Side-chain substitutions in a minibinder directed at a Yae1 domain-containing protein

The target is the essential protein Yae1 N-terminal domain-containing protein from Erysipelotrichales; the sequence used may represent one domain of it.

Target sequence: MKDKMERFNQDDELRLAAYNRELNIYAHEMELEESYQNGKAEGKKEGREEGKKEGIEEGILLEKKNLTLQLFKSKFPNEDDNFLSNLEAKEYDIIFKMLLENQSLEKIKDAIKR

The binder is an 84-residue design with three helices, and its starting sequence is: SAKERFIAVLLGILIAGAERQMEAIKDDPDPNKRRSFRKLKKLHSKLVKLKKDFDNAKPSEIDGILDEAIGFGLEHLDILDEMA

The site on the target is helical. Ile56 and Ile60 form a nonpolar patch at one end, while Leu67, Leu71, Phe96 and Leu100 supply further hydrophobic surface. Among them lie the charged Lys52, Glu63, Lys64, Asp93 and Lys97. All structures and outcomes described here are computed from models, and none is measured. Each trial is compared with the reference, meaning the best design up to that point.

1. A24M lengthens a residue in binder helix 1 that has no steady contact with the target. The variant is expected to be a stronger binder and becomes the reference. Met24 rests against target Ile56 and Gly59, suggesting that a longer side chain reaches surface that alanine cannot.

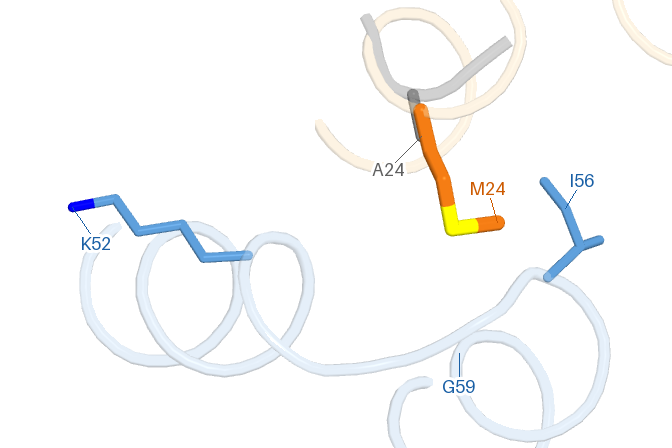
A24M near target Lys52, Ile56 and Gly59, with the old side chain in gray, the new one in orange and target residues in blue. Each close-up shows one of several predicted models, with close polar atoms joined by dashes; only those that persist from model to model count as bonds in the text.

2. In binder helix 3, M83Y replaces a methionine lying against target Ile60. The substitution is computed to be unfavorable and is dropped. Tyr83 touches both Ile56 and Ile60 of the target, so the contacts alone do not explain the decline.

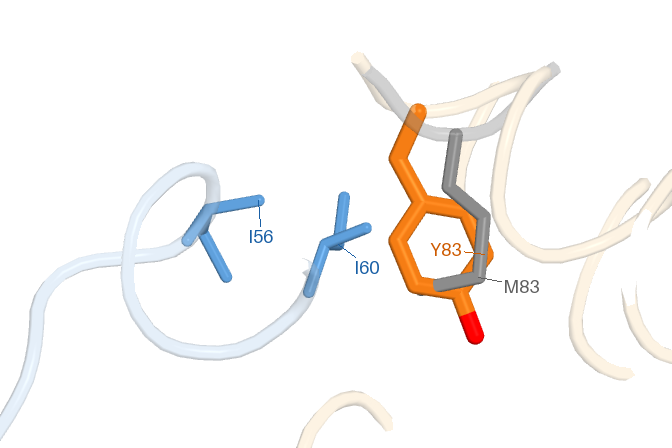
M83Y beside target Ile56 and Ile60.

3. G73Y puts an aromatic ring on binder helix 3, where glycine only grazes target Phe96 and Leu100. It is predicted to be very harmful, and the reference stands. The variant cannot be placed on the target with confidence; plausibly, the helix approaches too closely here to leave room for tyrosine.

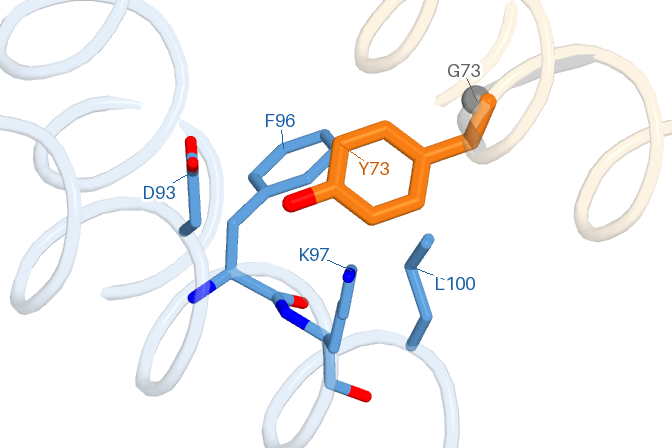
G73Y superimposed on the reference pose, with target Asp93, Phe96, Lys97 and Leu100.

4. This trial combines L11W, at a helix 1 leucine that brushes target Tyr36, with M83V, at the methionine against target Ile60. A much weaker binder is expected, and neither substitution is kept. No reliable pose emerges. The bulk of tryptophan or the shorter reach and lower helix propensity of valine could be responsible, but their effects cannot be separated.

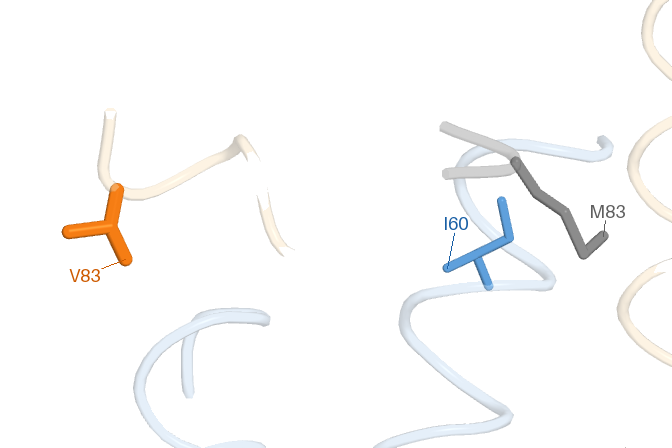
M83V superimposed on the reference pose, next to target Ile60.

5. R20L removes a helix 1 arginine that forms a salt bridge with target Glu63, lies against Gly43 and Gly47, and hydrogen-bonds to the Gly43 backbone. The change is computed to be strongly unfavorable and is discarded. Leu20 contacts target Gly47 and Arg48, while binder His76 gains a hydrogen bond to Glu63. These probably fail to compensate for the arginine's polar interactions, which a leucine side chain cannot make.

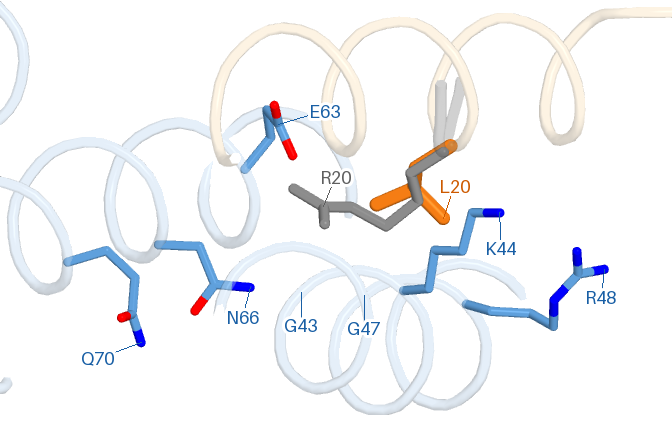
R20L among target residues including Gly43, Gly47, Arg48 and Glu63.

6. G17Y replaces a helix 1 glycine in marginal contact with target Glu63. The variant is expected to be a far weaker binder, so the reference is unchanged. Its position on the target is uncertain, which leaves crowding by the ring as a reasonable but unconfirmed explanation.

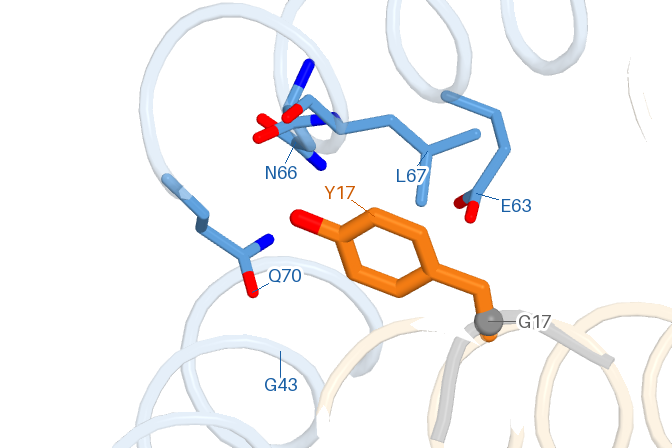
G17Y superimposed on the reference pose, near target Glu63, Asn66, Leu67 and Gln70.

7. In binder helix 2, K33F exchanges a lysine that leans on target Ile56. This substitution is predicted to be helpful and is carried forward. Phe33 keeps the same partner, and an uncharged ring probably suits isoleucine better than lysine does. Elsewhere, binder Arg20 adds packing against target Glu63, while binder Ile70, His76 and Leu80 each lose a contact.

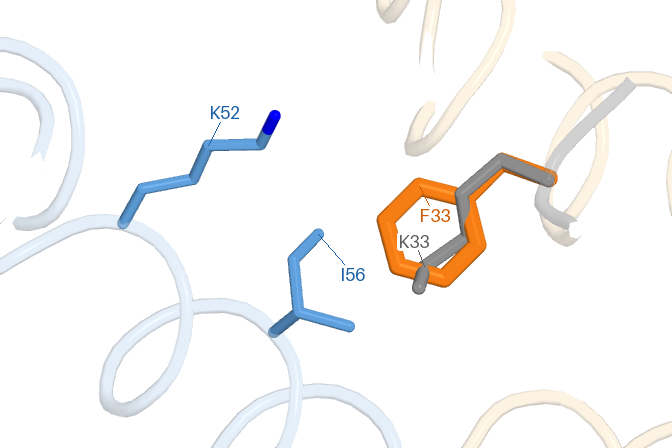
K33F with target Lys52 and Ile56, the earlier binder overlaid on the new pose.

8. I13A shortens a helix 1 isoleucine that contacts target Leu67, Gln70 and Leu71. The result is computed to be favorable, making this variant the reference. Ala13 retains only Gln70, and the pose shifts: binder Val9, Ile70 and Leu80 gain contacts with target Gln70, Leu100 and Glu63, respectively, while a few others are lost, including the hydrogen bond from binder Gln21 to Glu63. The smaller residue may let the helices settle more comfortably on the site.

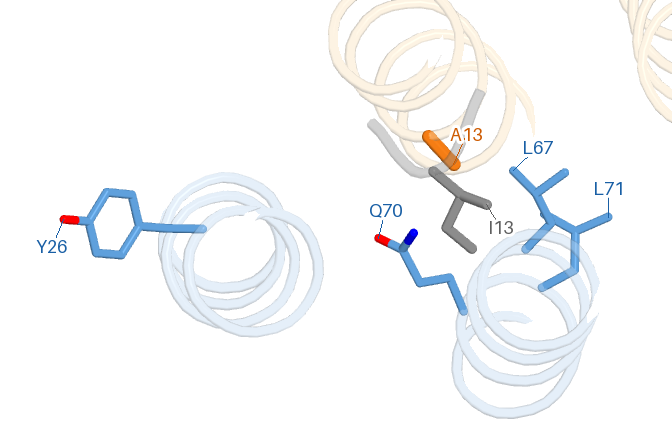
I13A with target Tyr26, Leu67, Gln70 and Leu71.

9. E23Y alters a helix 1 glutamate with no consistent partner on the target. It is predicted to be harmless but brings no gain, and is not adopted. Tyr23 only skims target Glu33, probably burying too little surface to matter.

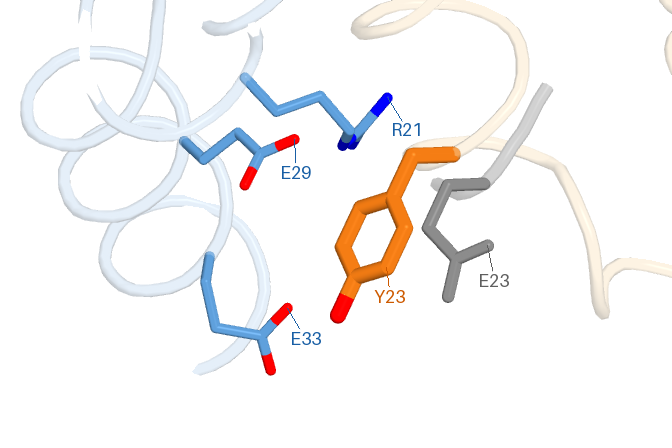
E23Y with target Arg21, Glu29 and Glu33.

10. In a binder loop, D28Y replaces an aspartate that forms a salt bridge with target Lys52. Predicted binding is about the same, and the reference stays. Tyr28 lies against target Lys52 and Ile56, and binder Met83 picks up contact with Ile60, so added packing may offset the lost charge pair.

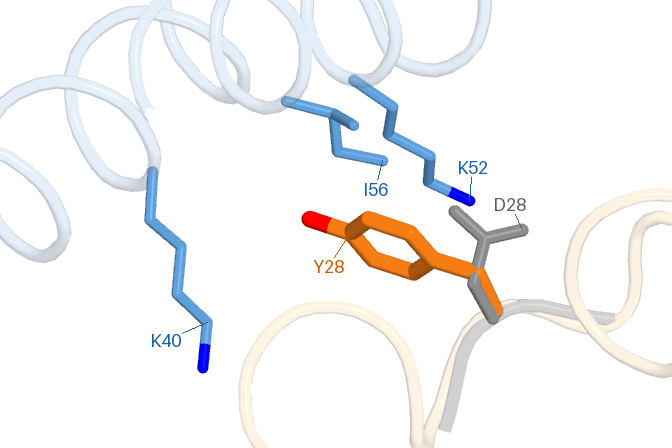
D28Y with target Lys40, Lys52 and Ile56, the earlier binder overlaid on the new pose.

11. R38K changes a helix 2 arginine without a steady target contact, and H76F changes a helix 3 histidine that lightly touches target Glu63 and Leu67. Together they are expected to give a stronger binder, and both enter the reference. Phe76 packs against those two residues, binder Gln21 regains its hydrogen bond to Glu63, and Lys38 remains unengaged. Fuller packing by the more hydrophobic ring is a plausible cause, although neither substitution is tested alone.

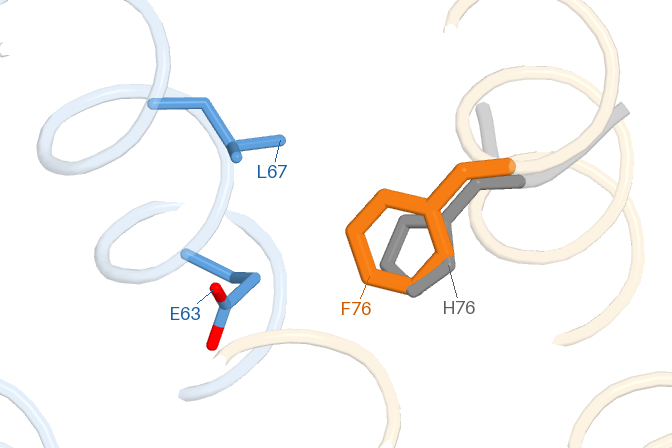
H76F beside target Glu63 and Leu67.

12. M24K introduces a charge where the binder's methionine now contacts only target Ile56. The substitution is computed to be neutral, and methionine is retained. Lys24 just reaches target Gly59; binder Phe6 gains contact with target Leu100, while binder Gln21 loses its packing on Glu63. In this background, contact between position 24 and Ile56 appears dispensable.

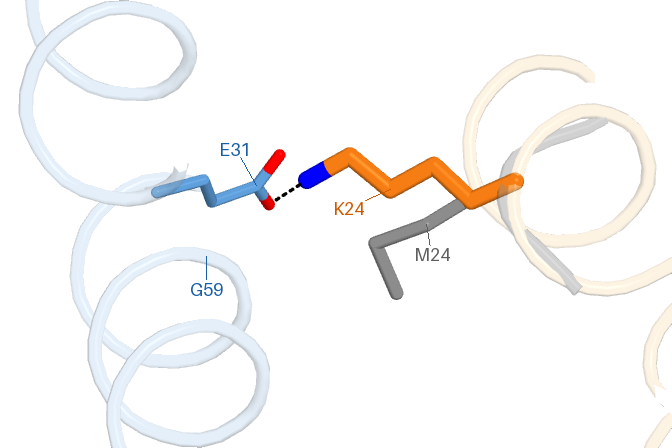
M24K with target Glu31 and Gly59, the earlier binder overlaid on the new pose.

13. E4D shortens a helix 1 glutamate that touches target His28 and Leu32 in the starting design but has no steady partner in the reference. Little change in binding is predicted, and the substitution is set aside. Asp4 keeps the charge and also lacks a partner, which probably accounts for the result.

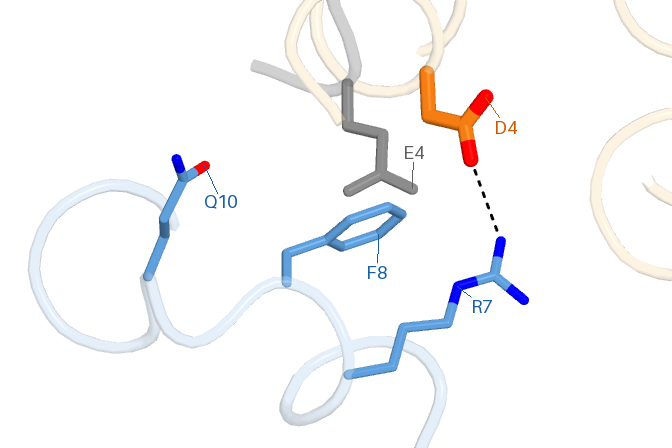
E4D with target Arg7, Phe8 and Gln10.

14. M24R places arginine at the binder position that rests on target Ile56. The variant is expected to bind about as well as the reference, which it does not replace. Arg24 contacts target Leu32 and Ile56 and hydrogen-bonds to the Gly55 backbone, while binder Gln21 loses its packing on Glu63. The gains and the loss may roughly cancel.

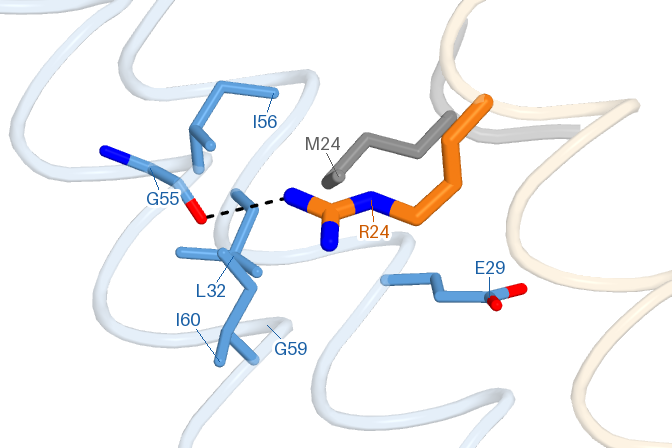
M24R among target residues including Leu32, Gly55 and Ile56.

15. E19W, at a helix 1 glutamate lacking steady target contact, is paired with F33M, at the ring against target Ile56. The pair is predicted to be harmless, without benefit, and is not kept. Trp19 grazes target Glu29, Met33 grazes Ile56, and binder Arg20 gains contacts with target Glu29 and Leu32. The two effects could each be small or could offset one another.

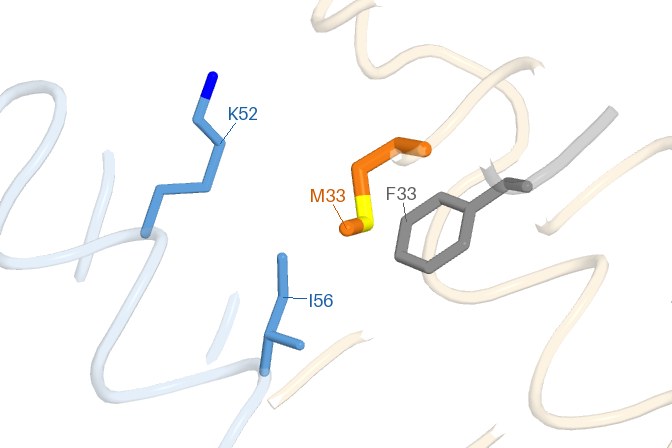
F33M beside target Lys52 and Ile56.

16. D81I removes a helix 3 aspartate that forms a salt bridge with target Lys64 but also lies near the like-charged Asp93. The computed effect is neither favorable nor unfavorable, so aspartate stays. Ile81 rests on Asp93, the pose shifts, and binder Leu74 loses contact with target Lys97. Removing an attraction and a repulsion together may leave little net change.

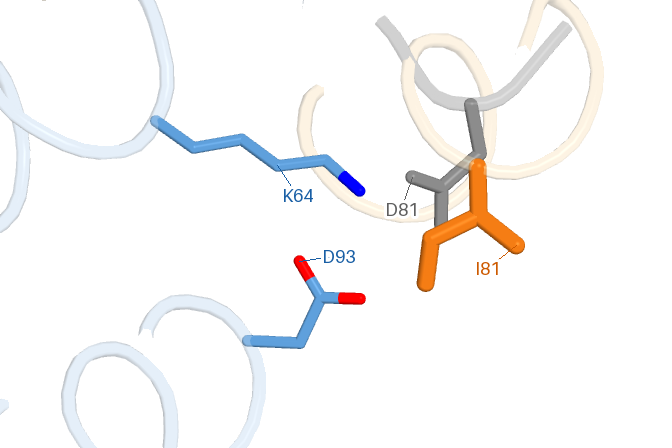
D81I with target Lys64 and Asp93.

17. L10Y enlarges a helix 1 leucine seated against target Leu71 and Leu100. It is predicted to be severely harmful and is rejected. Tyr10 instead meets target Leu67 and Phe96 in a shifted pose. Despite some new contacts, binder Phe6 loses target Lys75, Val9 loses Ser74, and Gln21 loses its hydrogen bond to Glu63. The ring probably fits the leucine's space poorly and displaces the helix.

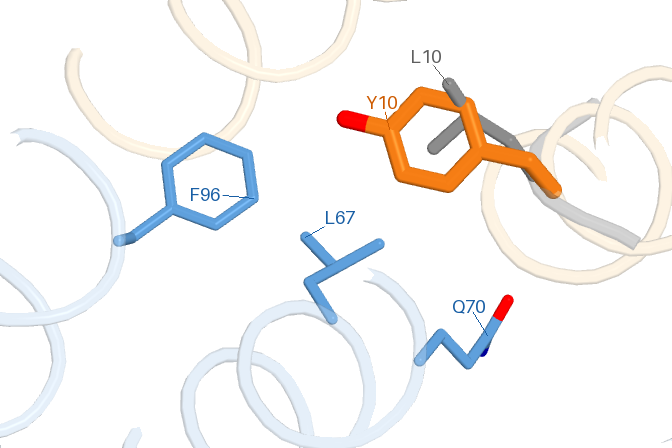
L10Y with target Leu67, Gln70 and Phe96, the earlier binder overlaid on the new pose.

18. M24F substitutes an aromatic ring for the binder methionine against target Ile56. Binding is computed to be essentially unchanged, and the reference is retained. Phe24 contacts target Leu32 and Tyr36 instead, apparently trading one hydrophobic surface for another of similar value.

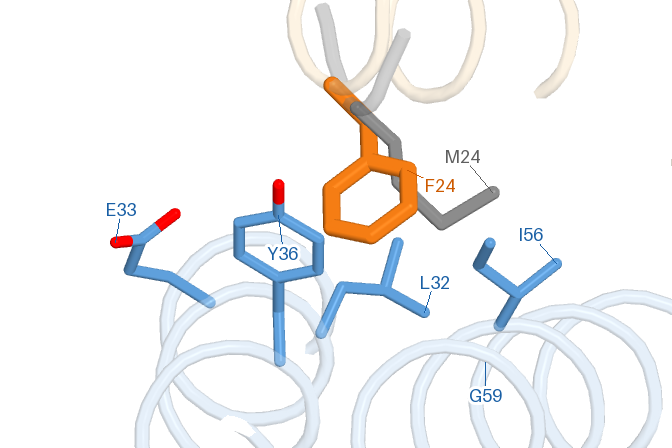
M24F among target residues including Leu32, Tyr36 and Ile56.

The best design of the series carries A24M, K33F, I13A, R38K and H76F. It is expected to be a much stronger binder than the starting design, and its interface is modelled with confidence.

Final sequence: SAKERFIAVLLGALIAGAERQMEMIKDDPDPNFRRSFKKLKKLHSKLVKLKKDFDNAKPSEIDGILDEAIGFGLEFLDILDEMA

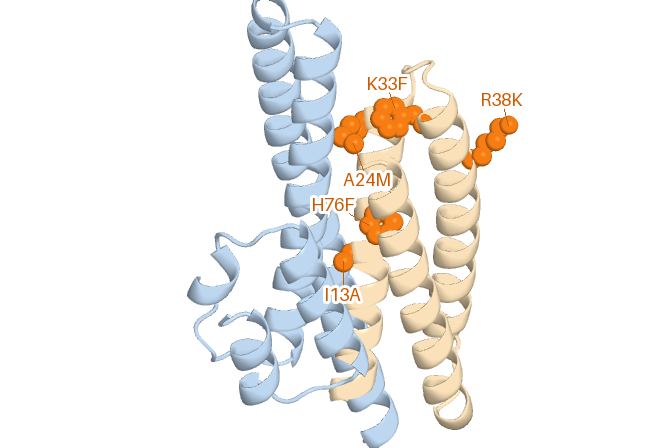
The final complex, with the target in pale blue, the binder in pale orange and side chains that differ from the start as orange spheres.

The predictions favor a largely hydrophobic interface carried by binder helices 1 and 3. On helix 1, Phe6, Val9 and Leu10 cover the target surface around Leu71, Ser74 and Leu100. On helix 3, Ile70, Leu74 and Leu77 cover target Phe96, Lys97 and Leu100, while Leu80 and Phe76, the latter assessed only alongside Lys38, cover Glu63, Lys64 and Leu67. Near target Ile56, phenylalanine is preferred to lysine at binder position 33. Methionine is preferred to alanine at position 24, where lysine, arginine and phenylalanine serve about equally well.

Among the binder's polar residues, the predictions most clearly favor keeping Arg20, which engages target Glu63 together with Gln21. The salt bridges of Asp28 and Asp81 can each be exchanged for packing at little computed cost. Small residues are favored along the contact helices at position 13 (alanine) and positions 17 and 73 (glycine). The changes to avoid are tyrosine at binder positions 10, 17, 73 and, less severely, 83, leucine at position 20, and the combination of L11W with M83V.